# A minibinder against a clostridial MalK-like OB fold domain

The starting design is a 75-residue minibinder that lays its third helix across the strands of the target, a MalK-like OB fold domain-containing protein from Clostridia. Its N-terminal loop runs alongside a strand, and helix 1 reaches a neighboring target loop. All structures and binding effects here are model predictions, not experimental findings.

Target sequence: MAGFIGSPQMNFFDGELEKKDGKYQLKVGEATVVLGGKAQELLAGKGVGERKVTVGIRPEHIAFAAAPGTDTVSSKVDVSEMMGSEVYLHVNAVGRDVVLRIPTTDLPAEHRAGIPYGTEINFAFRPELIHLFDPETEKNLMY

Starting binder: QRHLVFEPKSDGAMREFARRFARELGVDKLGDRYRRIKEEYDREMERVRGDLERQRQVRVRFLKAFVRLKREADQ

Folding the sequences together gives this model.
């Protein structure tokens, strides 16, 4: 496998797709994420049931969360890369190496010069930007 | 500086950055395990001399290696 050059391509997580009160939601670690409206239409149209999934999301589509919530994942920072207008955070979350690409202005002031090793932070998935794949075939479940 | 990846200006700065980061983690005192990682870092940084983006990637890879070493030592 060729080494990655430039920015990260996509983070992957193990997840569980559920249906509750007529809506699809996703469990990833401690987070429960109600999927965006387009995903709801596509999954319902294909008759997708509850199942294990592989969750994909690009580093720039993950949002910093100032406090824990039902839709957040807790993580510990390993390395902060200061890229100017953005910060690349390499964190450990749900047993995985995860990369976040956060605009510097989206971070609280105390974090804009970087976030030290071992700091606990929370992040959330932008529900409209989540990709779902079959864990065995890697086929996209929505498109 | 608190475990941040910076743009080192020279080979000496790059070597000192890795040493300082390891010291802040406390892994610089782990003898041969630390030295093997540090020596490989220095070799890889030399291999990518003149390529700032690849140098950044190497720095991140090896800073993560020091973090793993710390986790192993704490267990």
């Amino acid at each position: 496998m060729a080494g990655f050059i430039g920015s990260p391509q996509m983070n992957f997580f193990d997840g569980e797709l559920e249906k509750k009160d007529g809506k699809y939601q996703l469990k990833v670690g401690e987070a429960t994420v109600v999927l965006g409206g387009k995903a709801q239409e596509l999954l319902a149209g294909k008759g997708v049931g509850e199942r294990k999934v592989t969750v994909g999301i690009r580093p720039e589509h993950i949002a910093f969360a100032a406090a824990p919530g039902t839709d957040t994942v807790s993580s510990k920072v390993d390395v902060s890369e200061m890229m100017g207008s953005e910060v690349y955070l390499h964190v450990n979350a749900v047993g995985r190496d995860v990369v976040l690409r956060i605009p510097t202005t989206d971070l609280p002031a105390e974090h804009r010069a970087g976030i030290p090793y071992g700091t606990e932070i929370n992040f959330a998935f932008r529900p409209e930007l989540i990709h779902l794949f079959d864990p065995e075939t890697e086929k996209n479940l929505m498109y | 500086q608190r475990h941040l990846v910076f743009e080192p200006k020279s080979d000496g700065a790059m070597r000192e950055f890795a040493r300082r980061f390891a010291r802040e983690l406390g892994v610089d005192k782990l003898g041969d395990r630390y030295r093997r990682i540090k020596e490989e870092y220095d070799r890889e940084m030399e291999r990518v001399r003149g390529d700032l983006e690849r140098q950044r990637q190497v720095r991140v890879r090896f800073l993560k290696a020091f973090v793993r070493l710390k986790r192993e030592a704490d267990q």

Each mutant changes the parent, meaning the best binder so far, and is compared with it.

## Helix 3 and the flanking contacts

The first mutant combines L4E, L25F and V60L. In the parent, loop residue L4 touches target G114, L25 of helix 1 meets target Y117, and V60 of helix 3 rests on target E81 and H90. Carrying these changes, the binder is predicted to be far weaker. No reliable pose emerges; larger side chains at 25 and 60 may fit poorly.

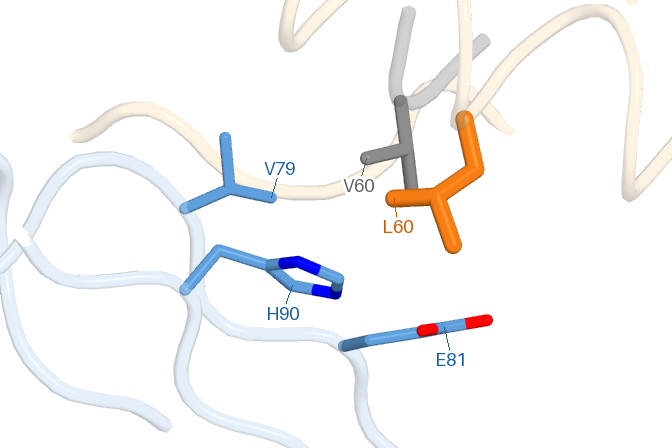
V60L beside target V79, E81 and H90, with the old side chain gray, the new one orange and target residues blue. Dashes in these pictures mark polar contacts in a single prediction; some don't hold up in repeat predictions, and the text doesn't count them.

F21D alters a helix 1 residue without steady target contact, and V67A shortens a helix 3 residue lying against target D78 and Y117. Here the pair sharply lowers predicted binding. The model cannot place the binder confidently, perhaps because trading an aromatic ring for a charge unsettles the fold.

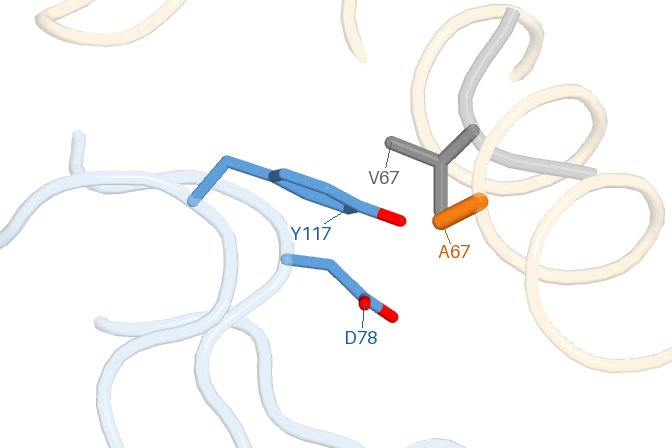
V67A with target D78 and Y117.

H3Q and L4F alter loop residues touching target Y117 and G114, respectively, while R56S removes a helix 3 side chain that meets target E81 and M83. According to the prediction, this mutant binds much worse than the parent. Its placement is uncertain, though serine is probably too short to replace arginine's contacts.

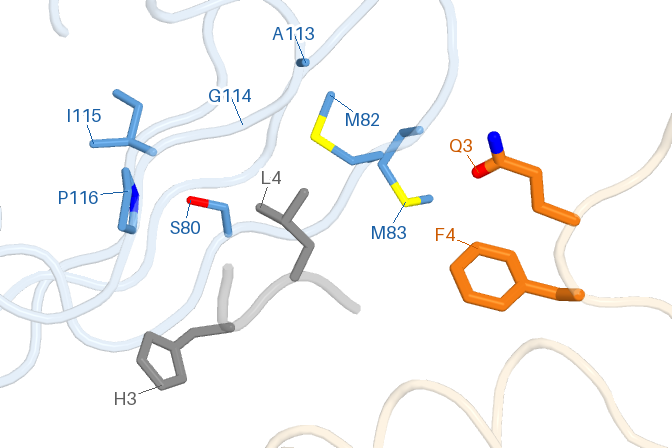
H3Q and L4F laid onto the parent's pose, near target M82, M83 and A113 to P116.

L25R and V60F revisit the contacts with target Y117 and with E81 and H90. They accompany K64H, where the helix 3 lysine hydrogen-bonds to target H90 and forms a salt bridge with D97. The model suggests that these changes greatly loosen binding. No convincing pose remains; shorter, mostly neutral histidine would be a poor partner for aspartate.

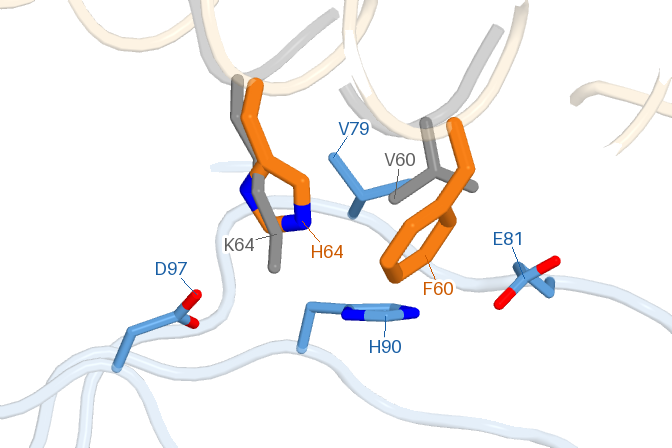
V60F and K64H laid onto the parent's pose, with target V79, E81, H90 and D97.

Q57F and K70M replace polar helix 3 residues touching target I5 and Y117, respectively. For this mutant, the predicted strength of binding shrinks greatly. No pose is dependable, and the old contacts do not explain why.

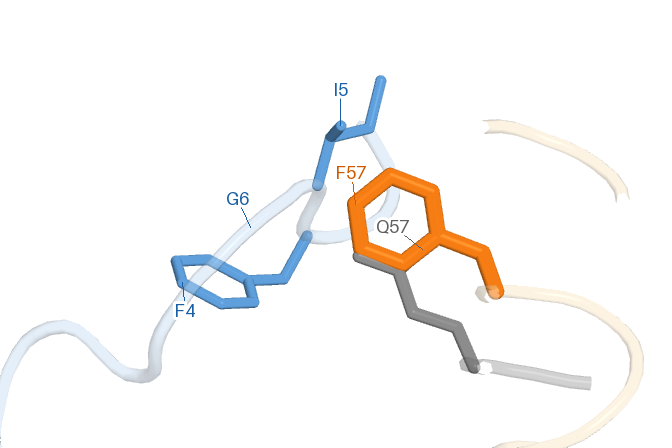
Q57F laid onto the parent's pose, near target F4, I5 and G6.

## The N-terminal loop and the target strands

E7N in the loop joins R36A and K38L in helix 2, all at positions without steady target contact. With these changes, predicted binding improves, and the mutant becomes the parent. The pose shifts: N7 meets target M82 and binder H3 gains target P116, although binder K64 loses its hydrogen bond to H90. Removing a negative charge near target E81 may help, but no change is tested alone.

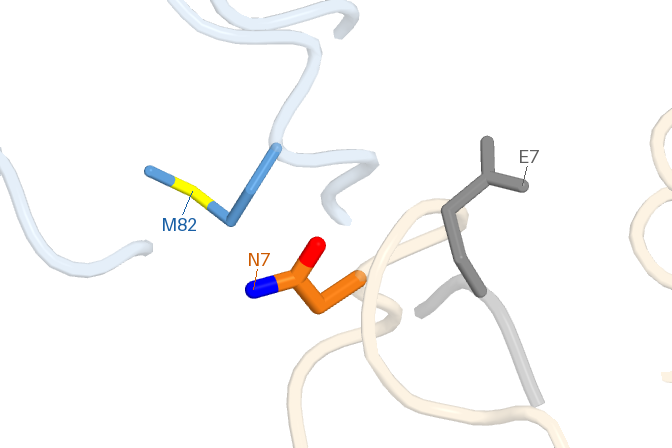
E7N near target M82, with the old binder laid onto the new pose.

N7H alters that contact with target M82, and K64S removes the lysine meeting target H90 and D97. R56K replaces an arginine that now forms a salt bridge with target E81 and leans on M83 and Y88. Carrying all three, the binder is expected to be much weaker. The pose becomes unreliable. Lysine keeps the charge at 56 but lacks arginine's broad tip, and serine at 64 cannot form a salt bridge.

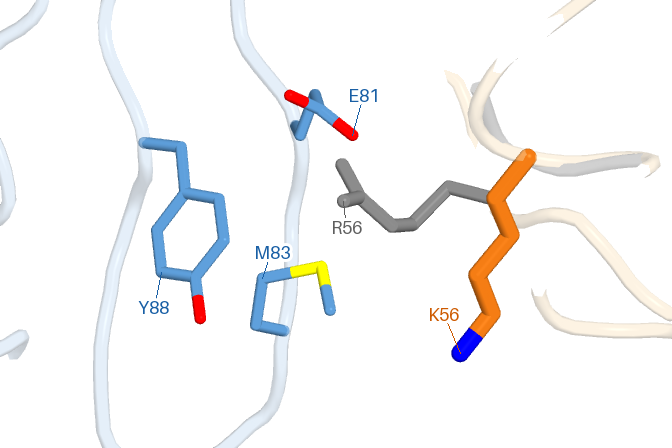
R56K laid onto the parent's pose, with target E81, M83 and Y88.

V5Q changes a loop valine nestled against target S80, G114 and I115, while V60A trims the contact with target E81 and H90. Here the pair steeply lowers computed binding. Q5 reaches target M82 and hydrogen-bonds to the G114 backbone, which binder H3 also approaches closely enough to touch that residue, but A60 only grazes its partners. The new contacts apparently cannot repay the lost valine packing.

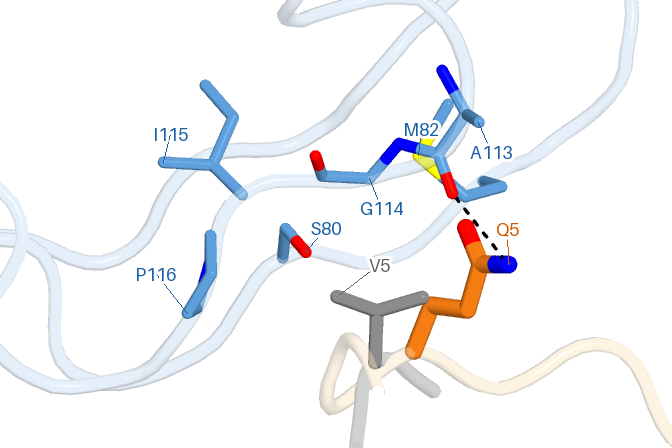
V5Q with target S80, M82 and A113 to P116.

L25I, R56I and V67I put isoleucine where the parent meets target Y117, the E81 and M83 patch, and D78 with Y117, respectively. According to the prediction, the mutant binds far worse. No trustworthy pose results, plausibly in part because isoleucine cannot pair with the charge of E81.

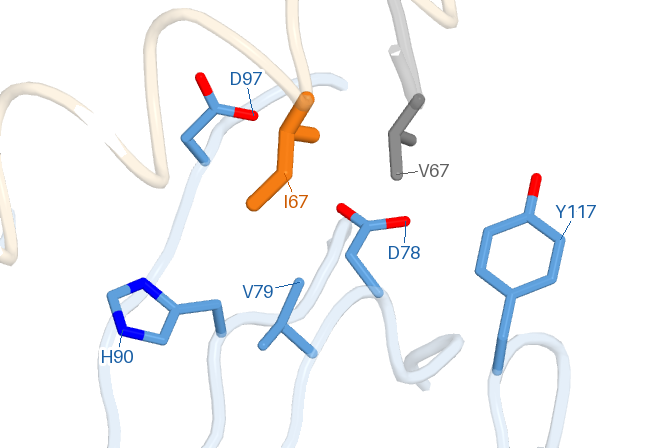
V67I with target D78, V79, H90, D97 and Y117.

V67I recurs with V5T, at the contact with target S80, G114 and I115, and F21L, where the ring just brushes target D78 and V79. The modeled complex suggests that this combination loosens binding. I67 retains valine's partners, but L21 has no steady contact, and T5 touches target S80 and M82 while leaving G114 and I115. Threonine's hydroxyl may suit that loop less well than a methyl group.

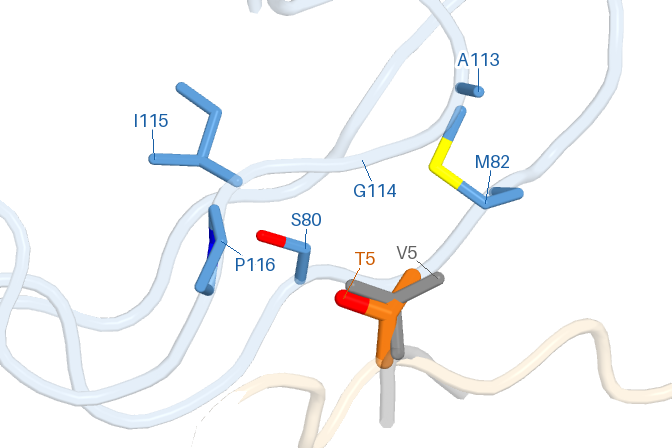
V5T with target S80, M82 and A113 to P116.

F6L alters a loop residue that touches target E81 and makes backbone hydrogen bonds with S80 and M82. It comes with F21Y, near target D78 and V79, and V60I, over E81 and H90. For this mutant, predicted binding strength shrinks. Y21 and I60 preserve their contacts, whereas L6 only skims target M82. The phenylalanine may hold the backbone in register with the target strand.

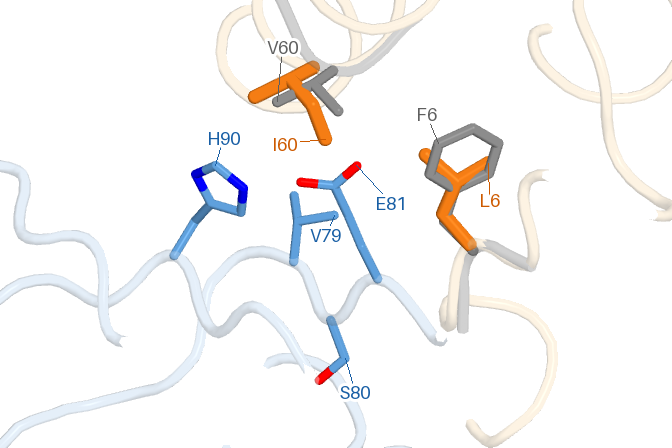
V60I and F6L with target V79, S80, E81 and H90.

V5D and V60N make polar the valines facing target S80, G114 and I115 and target E81 and H90, while R56V removes the salt bridge to E81. With these changes, predicted binding weakens severely. The model settles on no pose, consistent with losing both nonpolar packing and charge pairing.

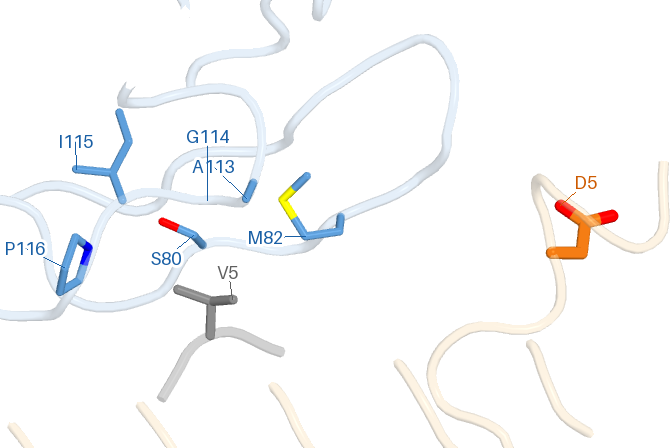
V5D laid onto the parent's pose, near target S80, M82 and A113 to P116.

L25K and V67A alter residues touching target Y117, and K64I replaces the salt-bridge partner of target D97. Carrying these, the binder is probably far weaker than the parent, by the model's estimate. K25 and A67 keep their partners, and I64 touches only target H90. Binder R68 takes over D97, while binder V5 and F21 gain target M82 and Y117, respectively. These substitutes may not match lysine's original salt bridge.

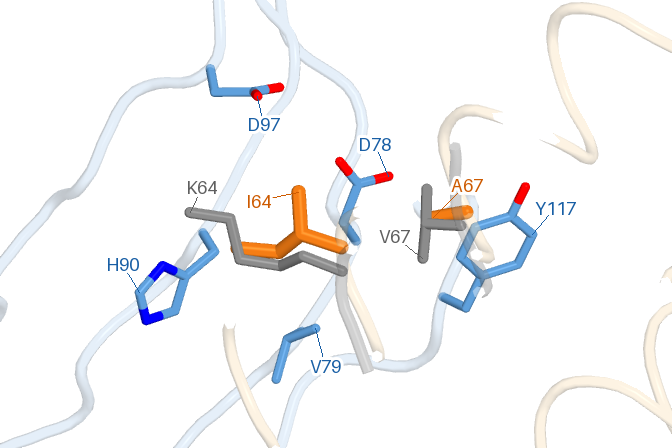
K64I and V67A with target D78, V79, H90, D97 and Y117.

## Around the contact surface

R20E in helix 1 and F62E in helix 3 change residues with no steady target contact. Here the pair raises predicted binding and is carried forward. Neither glutamate engages the target, but binder K64 regains its hydrogen bond to target H90, and binder H3 leaves target P116. Any benefit is presumably indirect.

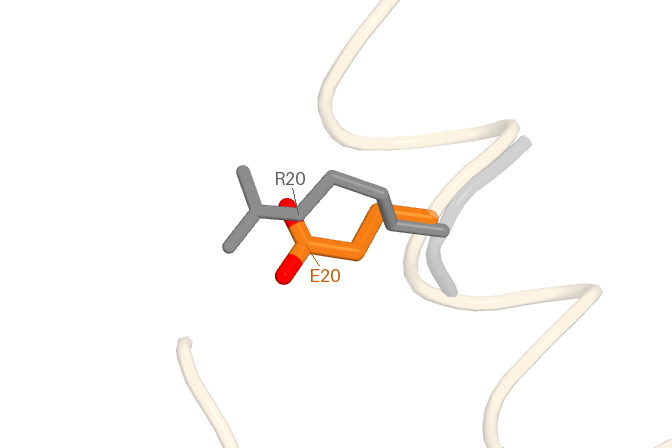
R20E, with no target residue close enough to be drawn.

K9G and A13D in the loop join L52P in helix 3, again at positions lacking steady contact. According to the prediction, this mutant binds better, and it becomes the parent. The new residues also stay clear of the target, so contacts offer no explanation. Glycine may ease a turn, and aspartate and proline often suit the starts of helices.

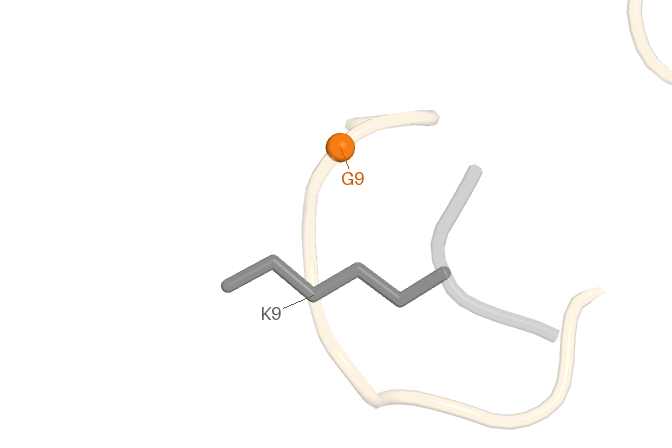
K9G, with the old binder laid onto the new pose and no target residue close enough to be drawn.

R2N in the loop and R61K in helix 3 replace arginines that make no lasting target contact. The modeled complex suggests that they leave binding essentially unchanged, so the parent stays. Neither replacement engages the target, which fits that result.

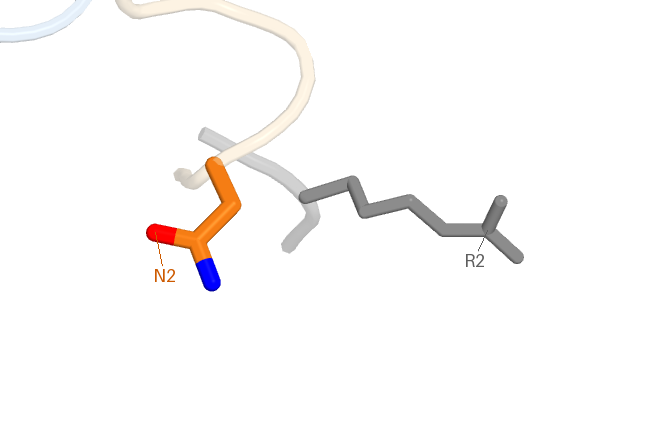
R2N, with the old binder laid onto the new pose and no target residue close enough to be drawn.

## The interface as a whole

The best design carries E7N, K9G, A13D, R20E, R36A, K38L, L52P and F62E. It has a confidently modeled interface and is predicted to bind far better than the start.

Final binder: QRHLVFNPGSDGDMREFAREFARELGVDKLGDRYRAILEEYDREMERVRGDPERQRQVRVRELKAFVRLKREADQ

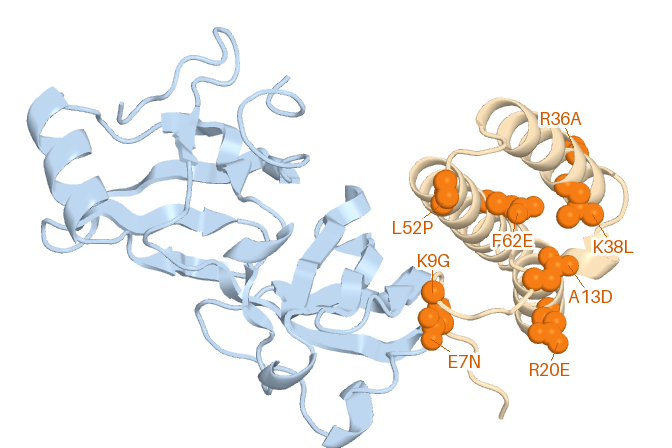
The final complex, with the target pale blue, the binder pale orange and side chains differing from the start as orange spheres.

Because changes always come in groups, individual preferences remain inferences. On helix 3, the predictions favor long, positive side chains opposite the target's acids: R56 for E81, K64 for D97 and H90, and R71 for D78. Between them, compact nonpolar V60 and V67, with L63, cover target E81, H90, D78, V79 and Y117. Binder F21 and L25 add hydrophobic packing against Y117.

In the binder's loop, the predictions favor aromatic F6, whose backbone pairs with target S80 and M82, flanked by nonpolar V5 and neutral N7 against M82, with P8 on M83. They disfavor combinations that replace R56 or K64, resize V60, make V5 polar or remove the ring of F6. Every predicted gain comes from positions that previously lacked steady target contact, so the favored approach is to keep these anchors and vary their surroundings.